Designing a minibinder against a putative nickel-responsive regulator

The binder covers a stretch of beta sheet on its target, a putative nickel-responsive regulator. This surface offers a strand edge with backbone groups free to hydrogen-bond, and a face rich in valine, leucine and threonine. The 90-residue starting binder pairs its first strand with that edge and lays its second helix across the face.

Target sequence: MGETIRFGVSIDEKLLESFDGLIEEKGYMNRSEAIRDLIRAALVELKWEVGDEETVGTVTLVYDHHVRDLSDKLTEQQHAHHDKVISALHVHLDAHNCLEVLVVRGKAREVKKIADELIGVKGVKHGKLVMTTTGEELH

Starting binder: GDEPIIRIKLWLSPKFGISPEAIEELRQLLEKAAKEHNAKAEFEPDKNSGKKGSDDEFIIEVPKAALQPVVEVIDLFLRRLARRRRRRRR

Predicted structure:
């Protein structure tokens, strides 16, 4: 569909083999998908480094709801940053795993700070921040 | 067979001025995604049970088989909302 540009790359054979292994391990469907994601990530990180550019971050948390006070603590963090949290998605995956996804908008430093505070809450099993741009097209 | 129904709670901040038209768009997207996976998605406002003055929570129920495509639809929708400037009524 549409607007794809093709280009060629010279890569050392051993490096490419390592990259293909990483692609498979991370679940990418092909090299092009992986390369586009890497390029997007680099561009977002660069904007993050050079200024206080507005960004959108998705904070994904996996935690066990049996941990007392964990839900209250996460709620307190959301309230502390209410002007930047756009939405929250909560999924009860199974008896011991809850998935929570928060969409946060603000300066990149602020979004990272919010994510670090949430991920660092005792009892969070896994946490990940993904940043995207707010004013540029992403593929 | 009987697939488990997964309940998704979605909160949308009232400070971002989400229109009824956008909510209806989300509902239609969820129904389409679920149908493409031979499933039905229920999407209803949470009627403020347990939270006074809140009408910004929604319950989405889907069979487990349709969970991933439904979450992807929600993610894309939320990212689109996030790219717009915040609206404040005051």
């Amino acid at each position: 569909m549409g607007e794809t540009i093709r280009f060629g790359v010279s890569i050392d054979e051993k490096l490419l083999e390592s990259f293909d292994g990483l692609i498979e391990e991370k679940g990418y469907m092909n090299r092009s998908e992986a390369i586009r994601d890497l390029i997007r990530a680099a561009l977002v990180e660069l904007k993050w480094e050079v200024g206080d550019e507005e960004t959108v971050g998705t904070v994904t948390l996996v935690y066990d709801h049996h941990v007392r006070d964990l839900s209250d603590k996460l709620t307190e963090q959301q309230h502390a940053h209410h002007d930047k949290v756009i939405s929250a998605l909560h999924v009860h995956l199974d008896a011991h795993n809850c998935l929570e996804v928060l969409v946060v908008r603000g300066k990149a430093r602020e979004v990272k700070k919010i994510a670090d505070e949430l991920i660092g809450v005792k009892g969070v099993k896994h946490g990940k921040l993904v940043m995207t741009t707010t004013g540029e097209e992403l593929h | 067979g009987d697939e488990p129904i997964i309940r998704i709670k979605l909160w949308l901040s009232p400070k971002f001025g989400i229109s009824p038209e956008a909510i209806e768009e989300l509902r239609q997207l969820l129904e389409k995604a679920a149908k493409e996976h031979n499933a039905k998605a229920e999407f209803e406002p949470d009627k403020n049970s347990g939270k006074k003055g809140s009408d910004d929570e929604f319950i989405i129920e889907v069979p487990k088989a349709a969970l991933q495509p439904v979450v992807e639809v929600i993610d894309l929708f939320l990212r689109r909302l996030a790219r717009r400037r915040r609206r404040r009524r005051r």

All structures here are computed, and each substitution's effect is inferred from how a model rates the predicted interface, not from measurement. Each design is compared with the parent sequence, the best one up to that point.

1. Q: What does W11L do in the binder's first strand? A: Predicted binding is weaker. Trp11 lies against the target's Val85, Ser87 and Ala88 and shares a backbone hydrogen bond with Ala88. With leucine, the model cannot place the binder reliably, so the broad indole ring may help seat the strand.

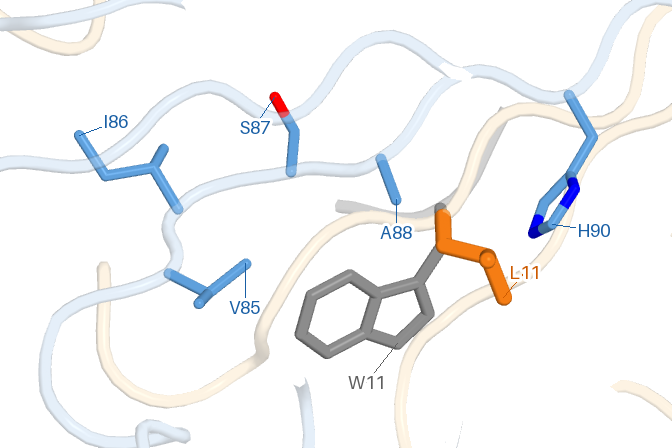
W11L beside target Val85, Ile86, Ser87, Ala88 and His90, with the old side chain gray, the new one orange and target residues blue. These views use one predicted model apiece and draw its polar contacts as dashes; the description keeps to bonds found in a majority of the models.

2. Q: How does R83L fare in the second helix? A: It outperforms the parent by a wide margin in silico and is carried forward. Arg83 touches target Thr134 and makes a backbone hydrogen bond to target Arg105, whereas leucine settles against the target's Val56, Thr132 and Leu138. Covering this largely nonpolar patch probably explains the gain, although binder Lys15 loses its hydrogen bond to target His82.

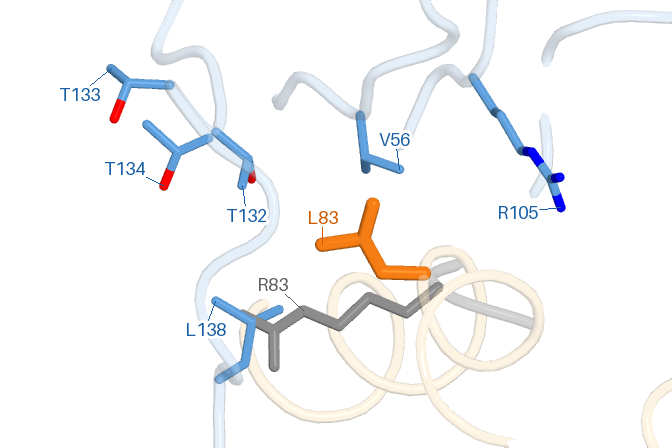
R83L with target Val56, Arg105, Thr132, Thr134 and Leu138.

3. Q: What follows from L10F in the first strand? A: The modelled interaction gets much weaker. Both side chains rest on target Leu89, but contacts shift elsewhere: binder Trp11 and Leu78 gain interactions with target Ser87, while binder Leu83 leaves target Thr132. The bulkier ring may disturb how strand and helix sit together.

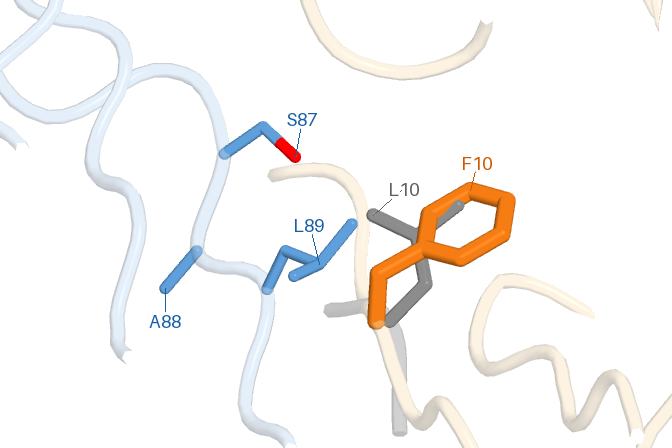
L10F next to target Ser87, Ala88 and Leu89.

4. Q: How does the second helix take A82V? A: This is predicted to be highly damaging. Ala82 sits against target Val56, its backbone hydrogen-bonded to target Arg105. Valine touches both and also target Ile86, but the bond disappears, and binder Arg79 takes over from Leu83 in packing against target Thr132. The space seems too tight for a branched side chain.

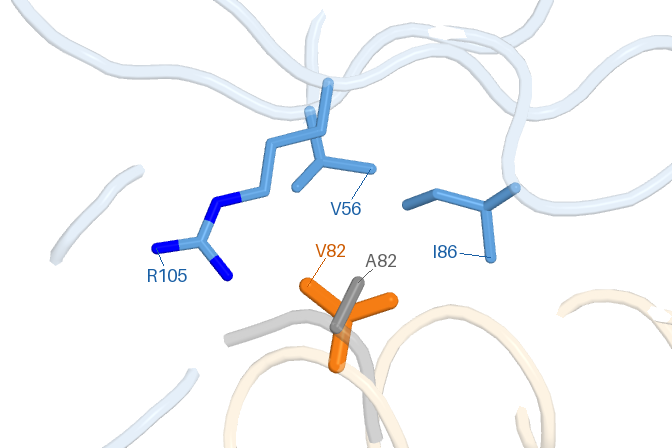
A82V among target Val56, Ile86 and Arg105.

5. Q: What about L67Y, earlier in that helix? A: It is predicted to be tolerated, with no gain, so the parent stays. Leucine contacts target Val91, while tyrosine reaches target Leu93 instead, apparently an even trade of nonpolar contacts.

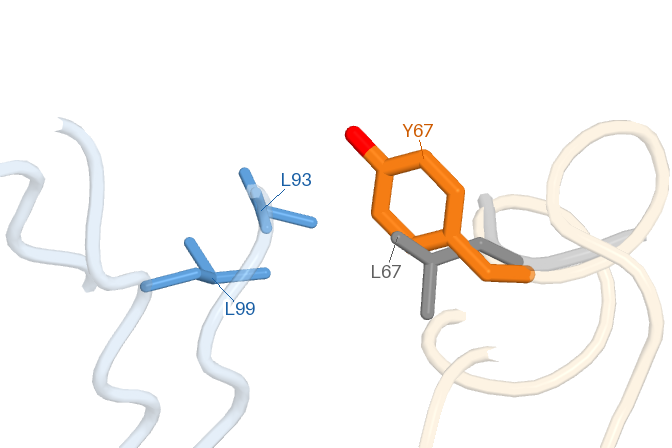
L67Y near target Leu93 and Leu99, with the old binder overlaid on the new pose.

6. Q: What is the effect of L12Q in the first strand? A: The design underperforms in silico. Either residue only grazes the target's Ile86 and Ser87, so direct contacts do not explain the loss. Leucine may support the binder's own core in a way polar glutamine cannot.

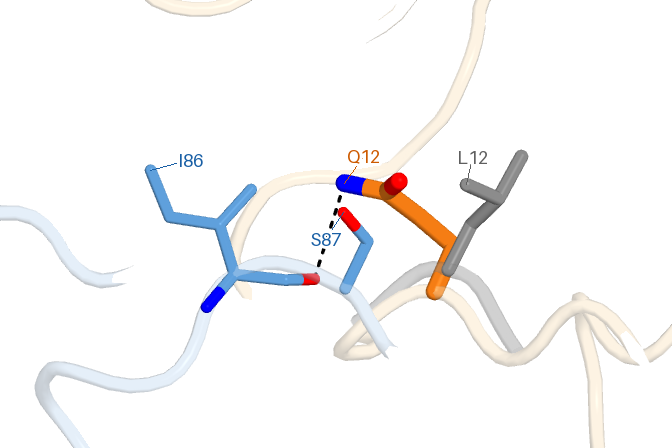
L12Q alongside target Ile86 and Ser87.

7. Q: What happens with V71F in the second helix? A: Predicted binding is far weaker. Phenylalanine keeps valine's contact with target Leu89 and adds target Leu99. However, binder Leu67 comes off target Val91, and binder Asp75 loses its hydrogen bond and packing with target Thr58, suggesting that the ring props the helix away from the sheet.

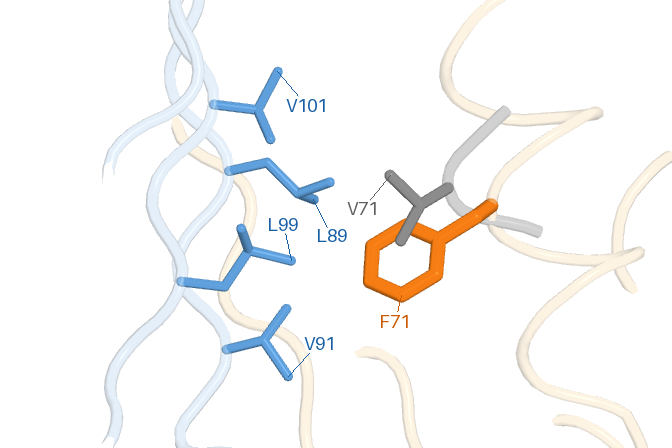
V71F with target Leu89, Val91, Leu99 and Val101.

8. Q: How does L67F compare with the parent sequence? A: By the model, it is much less likely to bind. The ring keeps target Val91 and adds Leu93, but the binder's Asp75, Arg79 and Leu83 lose their packing against the target's Thr58, Val56 and Thr132, respectively. Since tyrosine is tolerated here, size alone cannot be the cause; this ring may settle in a way that shifts the helix.

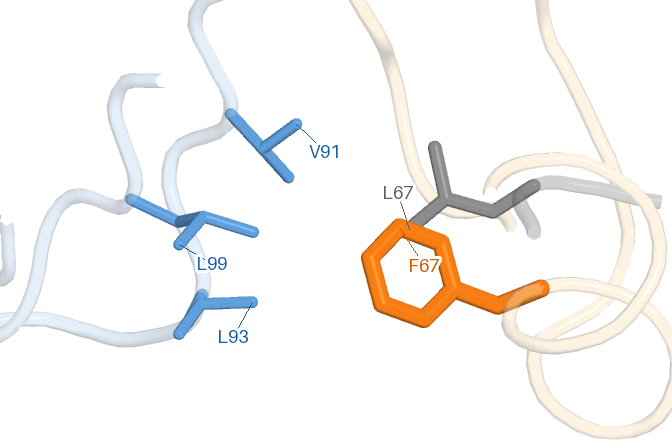
L67F beside target Val91, Leu93 and Leu99.

9. Q: What does R86I do near the end of the second helix? A: It is predicted to be advantageous and joins R83L in the parent sequence. Arginine only brushes target Thr134, whereas isoleucine lies against the target's Glu54 and Thr55, plausibly anchoring the helix end. Binder Lys15 also regains its hydrogen bond to target His82.

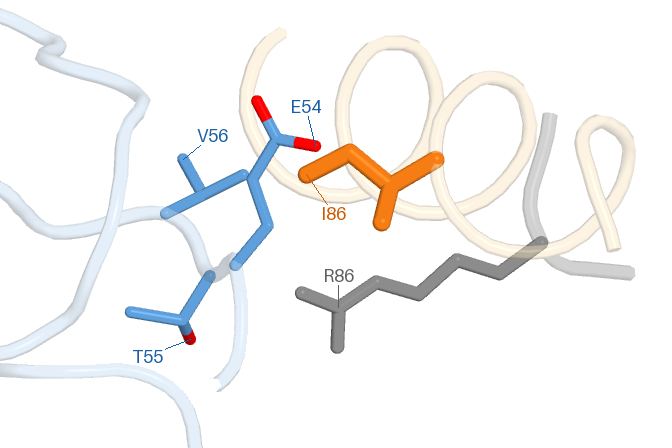
R86I near target Glu54, Thr55 and Val56, with the old binder overlaid on the new pose.

10. Q: What comes of A82L? A: The design underperforms badly in silico. Leucine keeps alanine's contact with target Val56 and adds target Ile86, but binder Leu10 parts from target Leu89 and binder Lys15 from target His82. As with valine, extra bulk here appears to displace other parts of the interface.

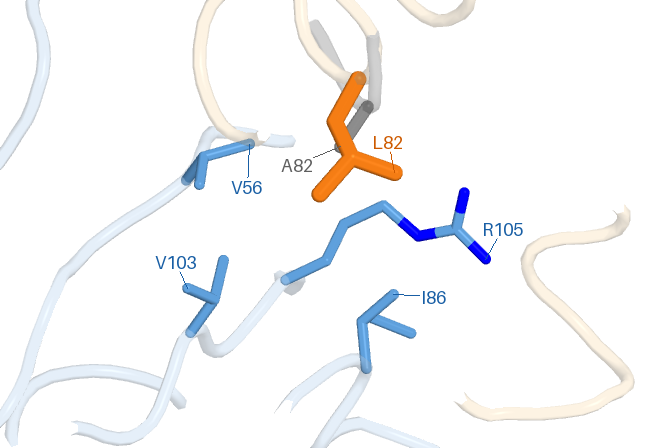
A82L among target Val56, Ile86, Val103 and Arg105.

11. Q: How does the first strand respond to W11R? A: The modelled interaction gets weaker. Arginine preserves the backbone pairing with target Ala88 and hydrogen-bonds to target Gln78, but gives up tryptophan's packing against the target's Ser87 and Ala88. Together with W11L, this points to the value of a broad, flat ring.

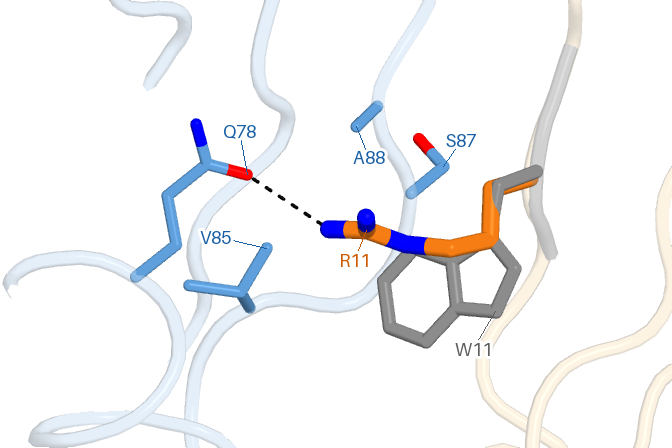
W11R with target Gln78, Val85, Ser87 and Ala88.

12. Q: What does the charge reversal R7E do in the same strand? A: Predicted binding is essentially unchanged. Both residues merely skim the target's His90, Val91 and His92, so charge here probably matters little.

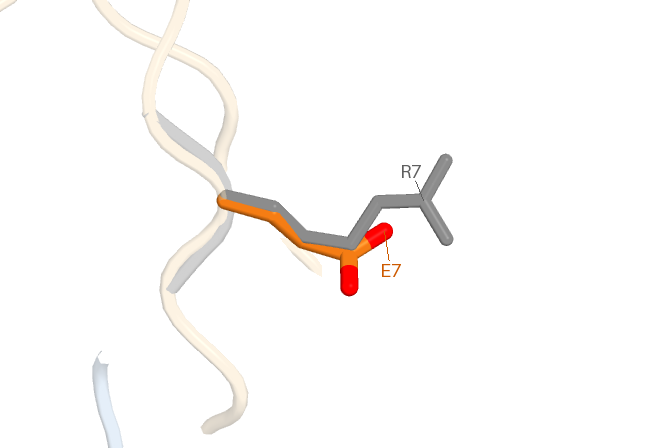
R7E, with no target residue near enough to be drawn.

13. Q: How does R79V fare in the second helix? A: It comes out level with the parent in silico. Arginine's hydrogen bonds to the target's Thr58 and Thr132 are lost, while valine keeps the contact with target Val56 and adds Val103. Nonpolar packing seems to compensate for the missing bonds.

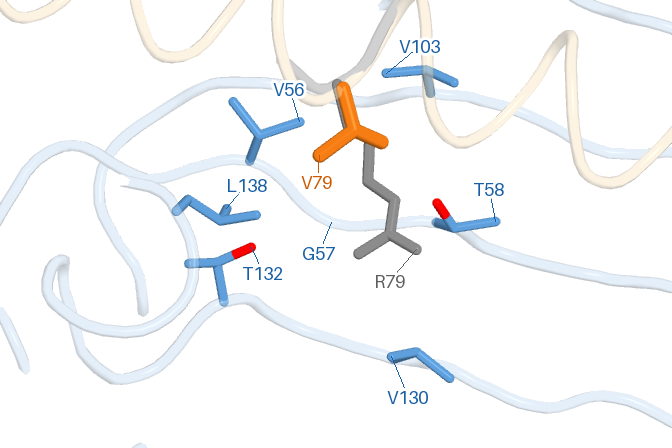
R79V facing target Val56, Thr58, Val103 and Thr132.

14. Q: What about K15N, in the loop after the first strand? A: The substitution is predicted to be tolerated. Lysine leans on target His82 and hydrogen-bonds to it, while asparagine scarcely reaches that residue or target Arg105. The link therefore looks dispensable.

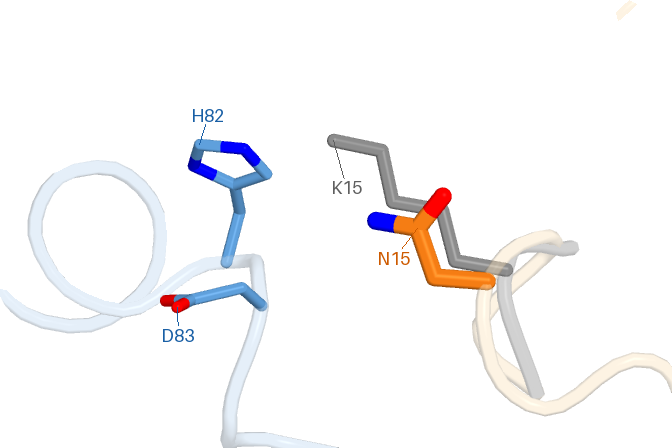
K15N near target His82 and Asp83.

15. Q: What is the effect of F16Y in that loop? A: The design is less likely to bind, by the model. Tyrosine retains phenylalanine's contact with target Ile86, touches target Arg105 and hydrogen-bonds to the backbone of target Asp83. Binder Lys15 loses target His82, but K15N suggests that this costs little. Accommodating the hydroxyl may cost more than its bond returns.

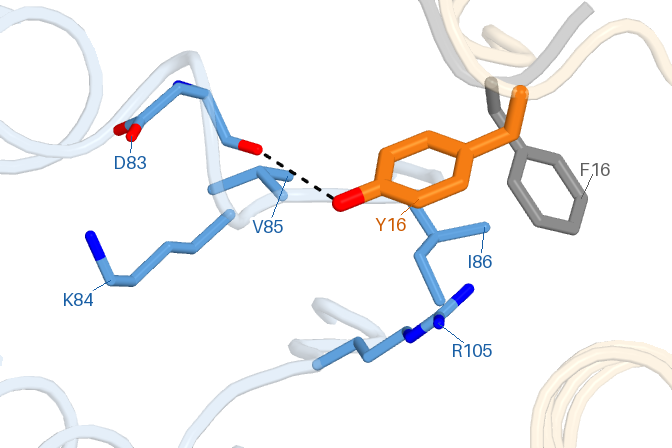
F16Y with target Asp83, Ile86 and Arg105.

16. Q: What happens with L12T? A: It is predicted to be damaging. Threonine, like leucine, hardly meets the target's Ile86 and Ser87, yet contacts shift elsewhere, with binder Val71 leaving target Leu89 and binder Leu78 reaching target Val103. Both polar replacements fit an indirect, structural role for Leu12.

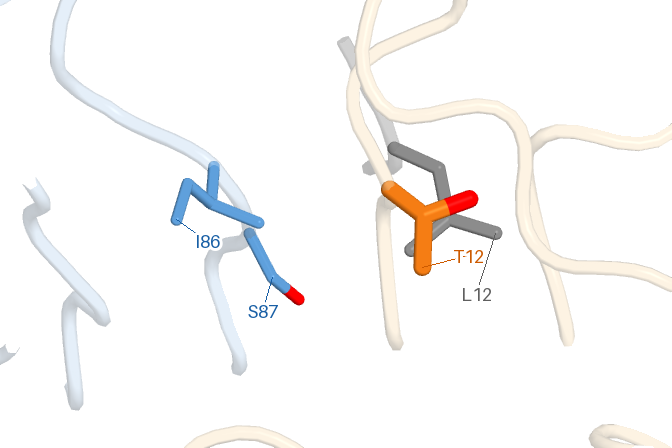
L12T alongside target Ile86 and Ser87.

17. Q: How does I86M in the binder's helix compare? A: The modelled interaction holds steady, and isoleucine stays. Methionine covers the same target residues, Glu54 and Thr55, and also reaches target Arg105 without evident benefit. Either nonpolar shape seems to serve.

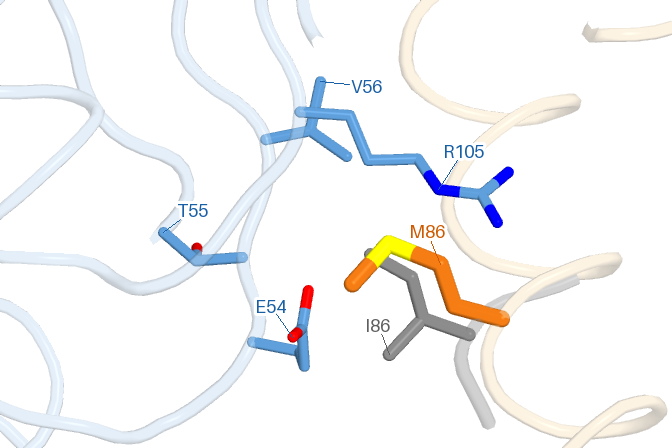
I86M beside target Glu54, Thr55, Val56 and Arg105.

18. Q: What does R87L do, one residue further along? A: Predicted binding stays about the same. Arginine makes only glancing contact with target Thr134, and leucine finds no consistent partner, so there is apparently little to lose or gain.

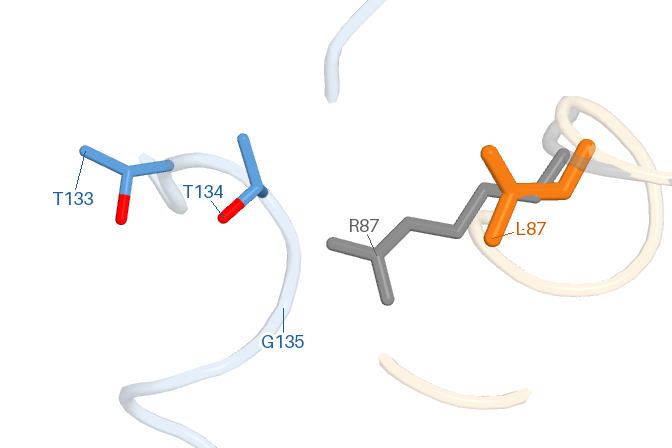
R87L near target Thr133, Thr134 and Gly135.

The best design overall is R83L+R86I, with far stronger predicted binding than the starting binder and a confidently modelled interface.

Final binder: GDEPIIRIKLWLSPKFGISPEAIEELRQLLEKAAKEHNAKAEFEPDKNSGKKGSDDEFIIEVPKAALQPVVEVIDLFLRRLALRRIRRRR

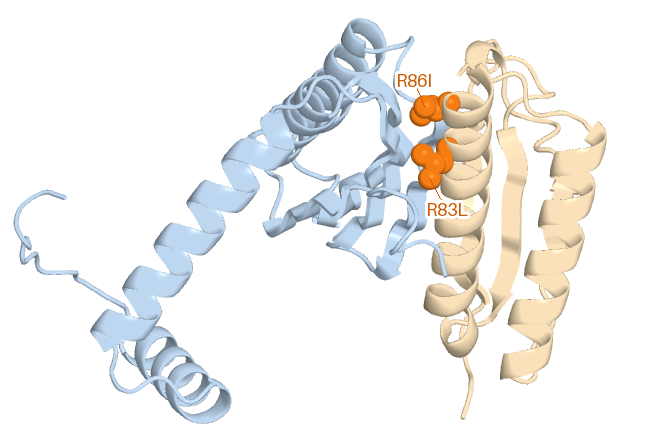
The final complex, with the target pale blue, the binder pale orange and the side chains changed by R83L+R86I as orange spheres.

Against this target, the predictions favor a binder strand whose residues 9, 11 and 13 pair through the backbone with the target's His90, Ala88 and Ile86. On the binder, they favor tryptophan at 11, leucine at 12 and phenylalanine at 16, with the aliphatic Ile8, Leu10, Leu67, Val71 and Ile74 covering the patch formed by target Leu89 and Val91. Further along the helix, they favor a small alanine at 82, leucine at 83, and isoleucine or methionine at 86, against target Glu54 and Thr55. Leu83 brings the largest predicted gain, although its packing near target Val56 is not among the steady contacts of the final model.

The predictions disfavor extra bulk at binder positions 10, 71 and 82, phenylalanine at 67, tyrosine at 16, polar residues at 12 and the loss of Trp11. Binder positions 7, 15, 79 and 87 accept the substitutions tried. A new contact appears to help only when the strand and helix stay seated along the rest of the sheet.